An alanine, with only a methyl group for a side chain, sits among charged neighbours on a helical face of the target, a DC-UbP/UBTD2 N-terminal domain-containing protein from green plants. The binder is a 67-residue minibinder. All structures and outcomes here are computed, with effects on binding predicted from modelled interfaces rather than measured.

Target sequence: MGCAGSTPAKGDGNVKKIRKPKPWKHPQPITKSQLVQMREEFWDTAPHYGGRKEIWDALRAASEADLTLAQAIVDSAGVIVQNADLTICYDERGAKYELPKYVLSEPTNIIRDS

Starting binder: DEEEEEEFEELFEDDEKYELIIIIYELKKLIKKKIKRYKNGSKEGKSLIRALLIILVKLYKKLKKLQ

Predicted starting complex, target first:
Amino acid sequence: MGCAGSTPAKGDGNVKKIRKPKPWKHPQPITKSQLVQMREEFWDTAPHYGGRKEIWDALRAASEADLTLAQAIVDSAGVIVQNADLTICYDERGAKYELPKYVLSEPTNIIRDS
Amino acid sequence: DEEEEEEFEELFEDDEKYELIIIIYELKKLIKKKIKRYKNGSKEGKSLIRALLIILVKLYKKLKKLQ
């Protein structure tokens, strides 16, 4: 998996303060039920590919909390934030934790279930 | 100069204390919500609640240091 051409100027680096994700569109429209299922699949699967369970749990809790609480959770767990929107984080041993936008916020093109 | 940093931090301690109290309150609300949701004791729910309780303890210890 190579570096996919992102520029260093767009990365936030060693970030202390997290922020809400910017509005975004999913590549295909999805329903709320599909989004919930996608999120559950991610959280069930991601820890199998590396990282520590306690860090994954903290990140899941942060993704469900408002910004102020999420900041406190991230700080208390010792997460090193690369991107302010939490899409890229590390632990103190250097393990990388990537969170897709769909676990962090709803896309603008979400479909009503009915 | 460490003395200047300590004086500056002292001026903001009340704000830090109040913010921490609010965070603890919100975390307790989240924990109660998760306990209610996972009342039947799913393994995933218990893991999440345990992680939140550990964080809550850390925040209470931080608050106690400010008092």

That alanine, the target's Ala61, shares a nonpolar patch with Leu69, Ala72 and Ile73, which both binder helices contact. Each variant is compared with the running best, initially the starting binder. Residues below are the binder's unless assigned to the target.

## Variant 1

Serine goes in place of Lys17, alanine in place of Ile21 and glutamate in place of Ile35, all first-helix positions without steady target contacts. The modelled interface deteriorates, and the binder's placement becomes uncertain. Contacts do not explain this, and no single change can be blamed.

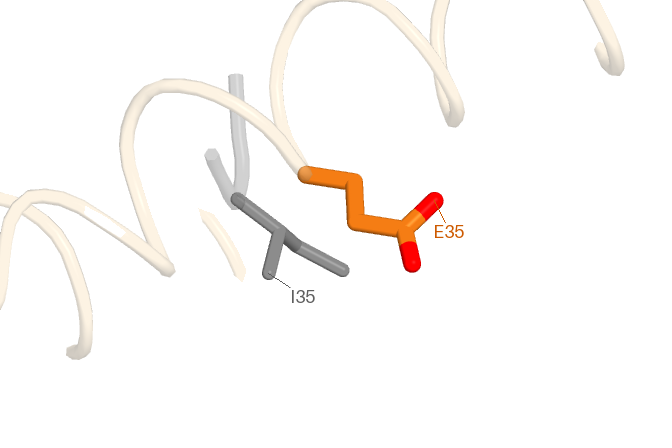
Glutamate (orange) in place of Ile35 (gray), overlaid on the earlier pose, with no target residue (blue in these close-ups) near enough to draw. Only one of the repeated predictions is pictured each time, with dashes for its possible hydrogen bonds; a bond that most other predictions lack is treated as absent in the text.

## Variant 2

Serine in place of Leu52 changes a second-helix residue that rests against the target's Ala61. The modelled interface deteriorates sharply. No reliable pose emerges, probably because a small, polar serine cannot cover the alanine as leucine does.

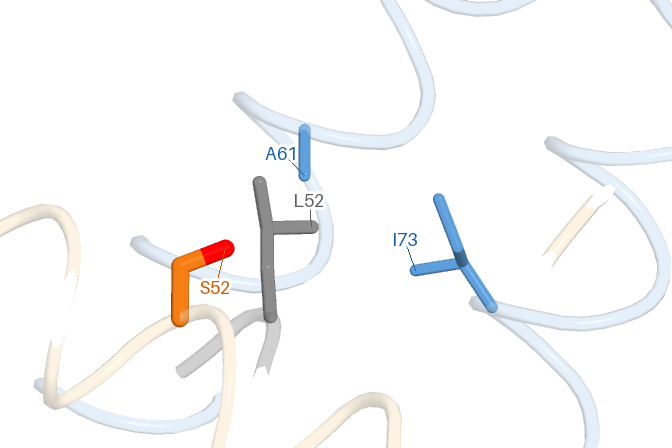
Serine in place of Leu52, overlaid on the earlier pose, with target Ala61 and Ile73.

## Variant 3

Arginine goes in place of Ile54, a second-helix residue with no lasting target contact. The modelled interface holds level. The arginine finds no partner either, and is not kept.

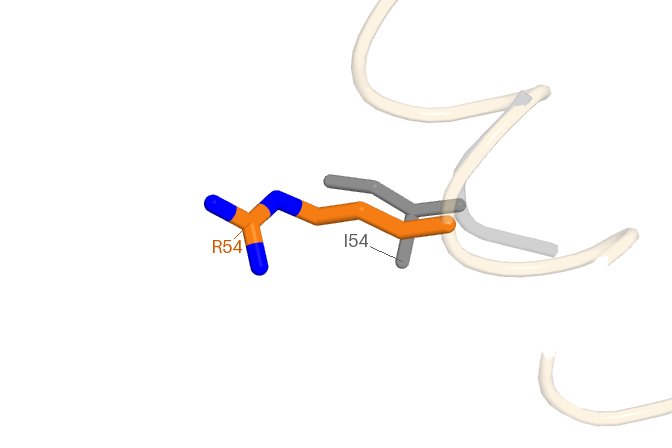
Arginine in place of Ile54, with no target residue close enough to show.

## Variant 4

Near the start of the first helix, valine goes in place of Glu4, which stays clear of the target. The modelled interface is essentially unchanged, as is reasonable when valine also makes no contact.

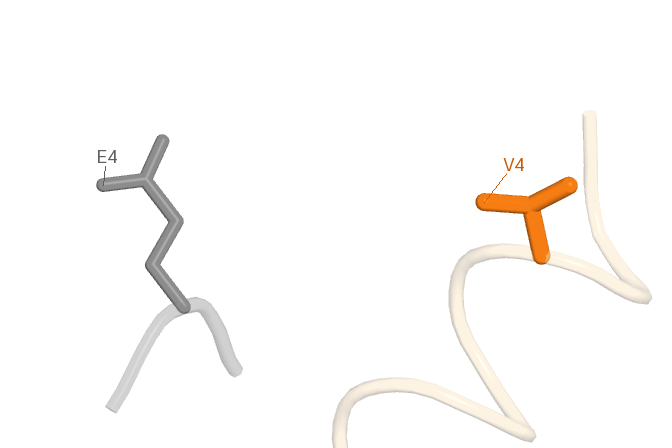
Valine in place of Glu4, with no target residue nearby.

## Variant 5

This variant has valine in place of Leu27, arginine in place of Lys34 and histidine in place of Leu59. On the target, Leu27 lies against Leu69, Lys34 forms a salt bridge with Glu64, and Leu59 grazes Ser76. The modelled interface deteriorates greatly, leaving the pose in doubt. This variant alone cannot separate the causes.

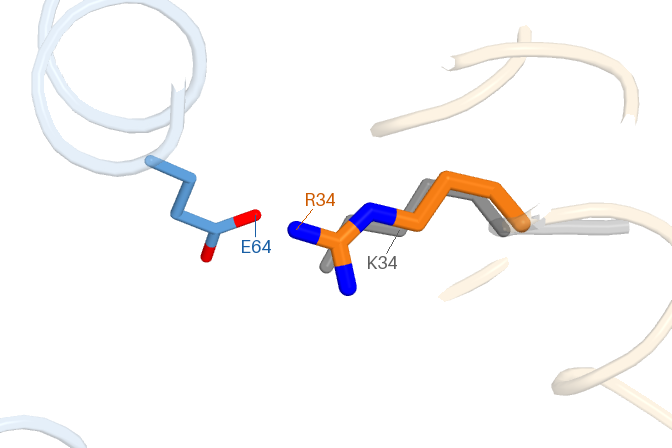
Arginine in place of Lys34, overlaid on the earlier pose, with target Glu64.

## Variant 6

Arginine in place of Lys34 now appears alone, at the salt bridge to the target's Glu64. The modelled interface deteriorates, with no dependable placement. Since the charge is preserved, arginine's longer reach or broader tip may be the difficulty.

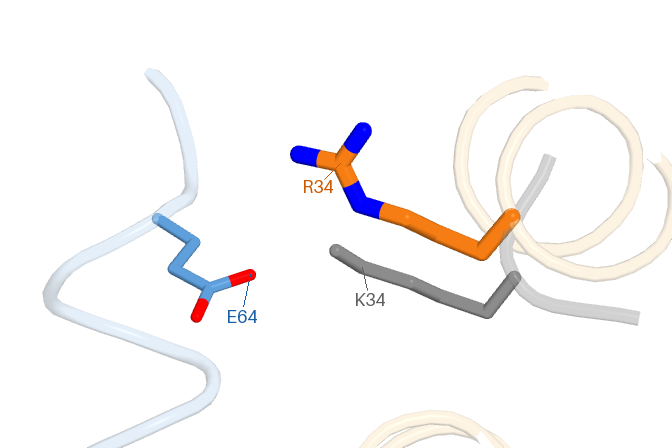
Arginine in place of Lys34, beside target Glu64.

## Variant 7

Isoleucine goes in place of Glu44, a second-helix acid near the like charge of the target's Asp44. A large deterioration of the modelled interface follows, and the pose is unresolved. Any relief from repulsion is perhaps outweighed by putting a branched hydrocarbon among charged groups.

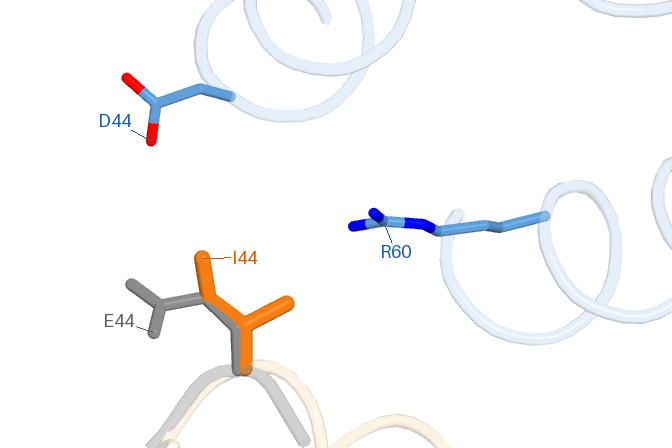
Isoleucine in place of Glu44, with target Asp44 and Arg60.

## Variant 8

Tyrosine goes in place of Glu19, alanine in place of Lys34 and tyrosine in place of Leu52. Glu19 has no steady partner, while Lys34 and Leu52 meet the target's Glu64 and Ala61, respectively. The modelled interface deteriorates and the binder cannot be placed reliably. Losing the salt bridge or crowding the alanine could each contribute.

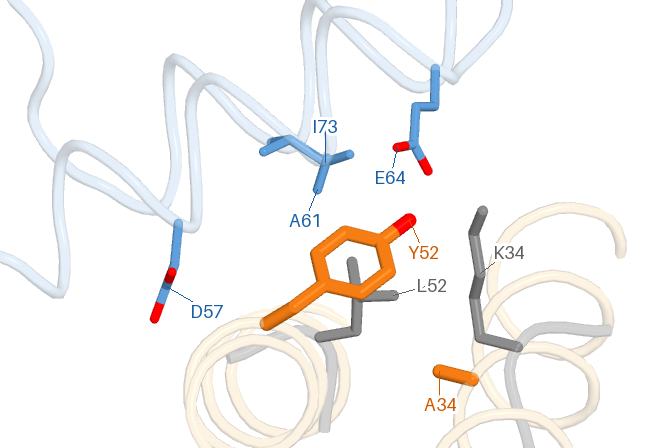
Tyrosine in place of Leu52 and alanine in place of Lys34, overlaid on the earlier pose, with target Asp57, Ala61, Glu64 and Ile73.

## Variant 9

Valine in place of Leu27, on its own, shortens a side chain touching the target's Leu69. The modelled interface deteriorates severely, with no trustworthy pose. Valine probably reaches less well and favors helices less, and this change could suffice to explain variant 5.

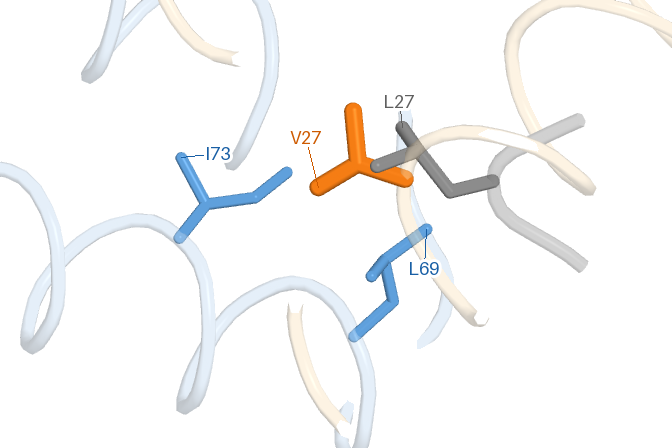
Valine in place of Leu27, with target Leu69 and Ile73.

## Variant 10

Serine in place of Glu26 removes a first-helix acid near the target's Asp66. The modelled interface stays about the same. Serine touches the target's Leu69, but the repulsion was apparently cheap, and the starting binder remains the running best.

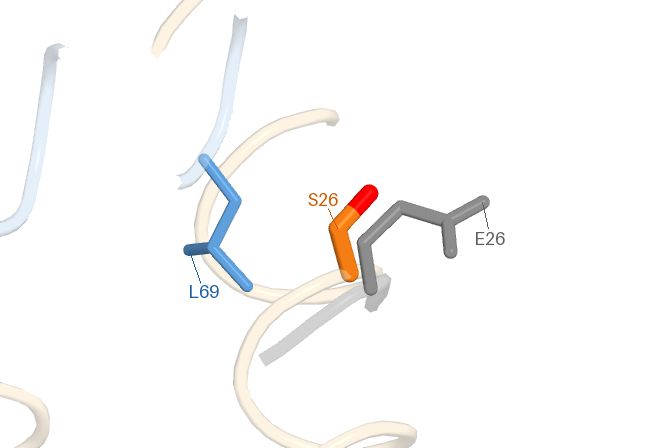
Serine in place of Glu26, beside target Leu69.

## Variant 11

Phenylalanine goes in place of Tyr18, serine in place of Glu44 and arginine in place of Ile54. Tyr18 and Ile54 lack steady contacts, and Glu44 lies near the target's Asp44. The modelled interface improves, and all three changes enter the running best.

In a shifted pose, Ser44 hydrogen-bonds to the target's Glu40, while Phe18 remains uninvolved. Arg54 forms a salt bridge with the target's Asp57, though it also lies against the target's like-charged Lys53. Glu26, Leu30 and Lys34 gain packing contacts, while Leu27, Ser47 and Ile55 lose interactions. A small hydrogen-bond donor plausibly suits this acidic edge better than glutamate or isoleucine, but its contribution is not isolated, and Arg54 alone made no difference.

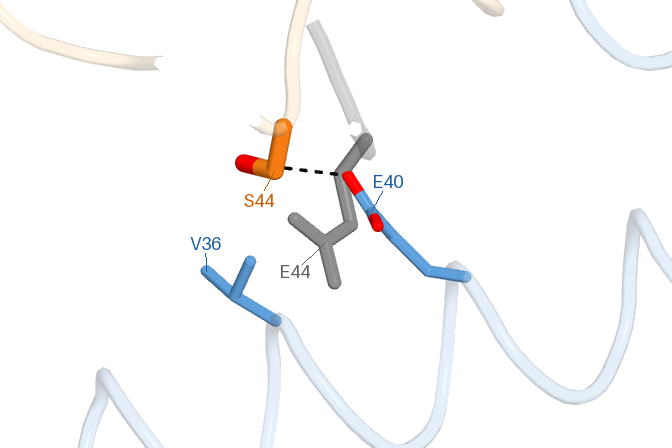
Serine in place of Glu44, with target Val36 and Glu40 and the old binder overlaid on the new pose.

## Variant 12

Arginine goes in place of Lys33, a first-helix residue without a steady partner. The modelled interface deteriorates. Arginine finds no partner either and Leu27 regains the target's Leu69, so the contacts offer no explanation.

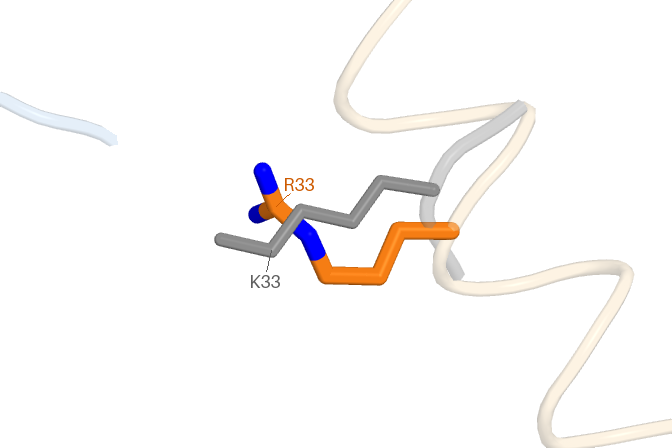
Arginine in place of Lys33, with no target residue near enough to draw.

## Variant 13

Threonine goes in place of Ala51, which sits against the target's Asp57 from the second helix. The modelled interface improves greatly, giving a new running best.

Threonine keeps that contact and adds a hydrogen bond to the aspartate, probably benefiting from having both a methyl and a hydroxyl. The pose shifts, restoring Ser47's hydrogen bond to the same aspartate and bringing Ile23 and Leu27 against the target's Thr68 and Leu69, respectively. The packing that Glu26, Leu30 and Lys34 gained in variant 11 disappears.

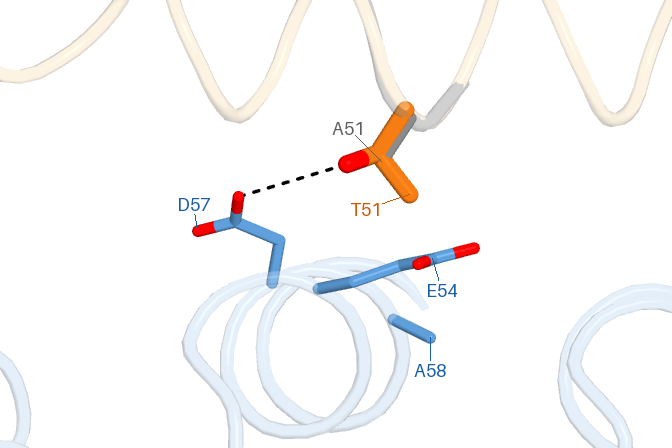
Threonine in place of Ala51, with target Glu54, Asp57 and Ala58 and the old binder overlaid on the new pose.

## Variant 14

Arginine goes in place of Lys58, which hydrogen-bonds to the backbone of the target's Ser76. The modelled interface barely moves. Arginine makes the same bond, suggesting that either donor serves, and lysine stays.

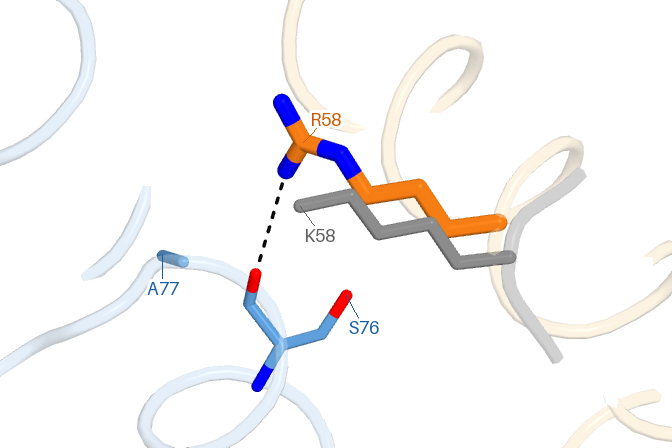
Arginine in place of Lys58, with target Ser76 and Ala77.

## Variant 15

Tyrosine goes in place of Arg37, which only brushes the target's Glu40 from the first helix. There is little difference in the modelled interface. Tyrosine's contact is equally marginal, and arginine is retained.

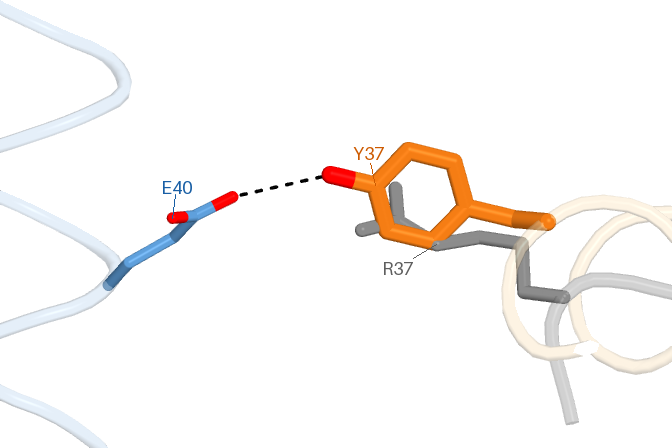
Tyrosine in place of Arg37, near target Glu40.

## Variant 16

Phenylalanine in place of Leu52 sets a ring where leucine meets the target's Ala61. The modelled interface deteriorates steeply and the pose becomes unreliable. Taken with serine and, less cleanly, tyrosine, this suggests a space that needs filling but has no room for a ring.

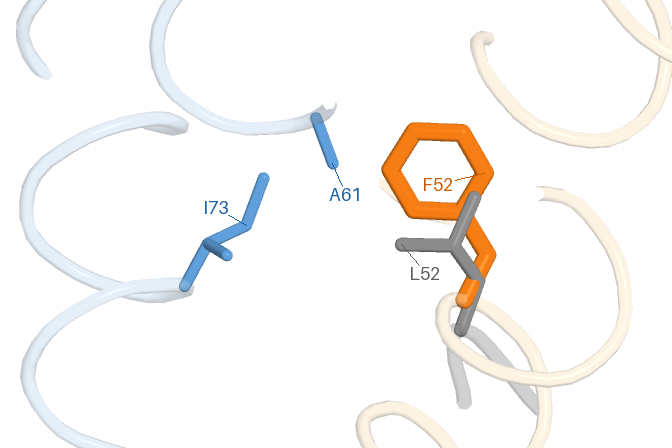
Phenylalanine in place of Leu52, with target Ala61 and Ile73.

## Variant 17

Phenylalanine in place of Lys34 gives up that residue's salt bridge to the target's Glu64. The modelled interface improves, and the change is carried forward.

The ring lies against the target's Ala61 and Glu64. Lys33 and Arg37 take over the salt bridging to that glutamate, and Tyr38 hydrogen-bonds to the target's Arg60. Position 34 therefore seems to reward a broad nonpolar surface when neighbours supply the charge, something neither arginine nor alanine offered in the earlier background.

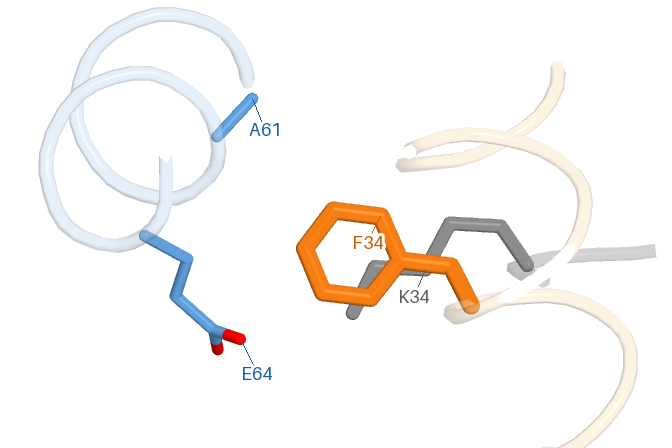
Phenylalanine in place of Lys34, with target Ala61 and Glu64.

## What the predictions favor

Variant 17 is the overall best, carrying Phe18, Phe34, Ser44, Thr51 and Arg54. Its modelled interface is confidently placed and greatly improved over the start.

Final binder: DEEEEEEFEELFEDDEKFELIIIIYELKKLIKKFIKRYKNGSKSGKSLIRTLLRILVKLYKKLKKLQ

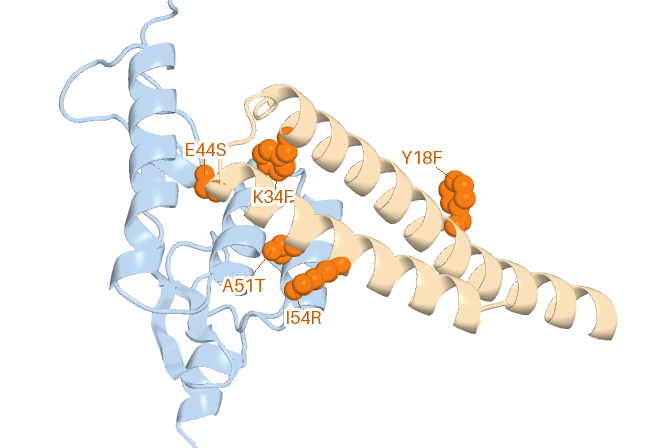
The final complex, with the target pale blue, the binder pale orange and side chains that differ from the start as orange spheres.

The predictions favor nonpolar cover for the target's Ala61, from Leu30, Phe34 and Leu52, and for its Leu69, from Leu27 and Leu30. Ile23 and Ile55 extend the packing to the target's Thr68, Ala72 and Ser76.

Around this patch, they favor small hydroxyl side chains, with Ser47 and especially Thr51 bonding to the target's Asp57, and Ser44 now bonding to its Asp44. Lys33 and Arg37 balance the target's Glu64, and either lysine or arginine at 58 serves the backbone of its Ser76. Phe18 and Arg54 end without steady contacts, so their value is unproven.

The predictions argue against serine or an aromatic ring at 52, valine at 27, isoleucine at 44, and assuming that arginine can stand in for lysine at 33 or 34.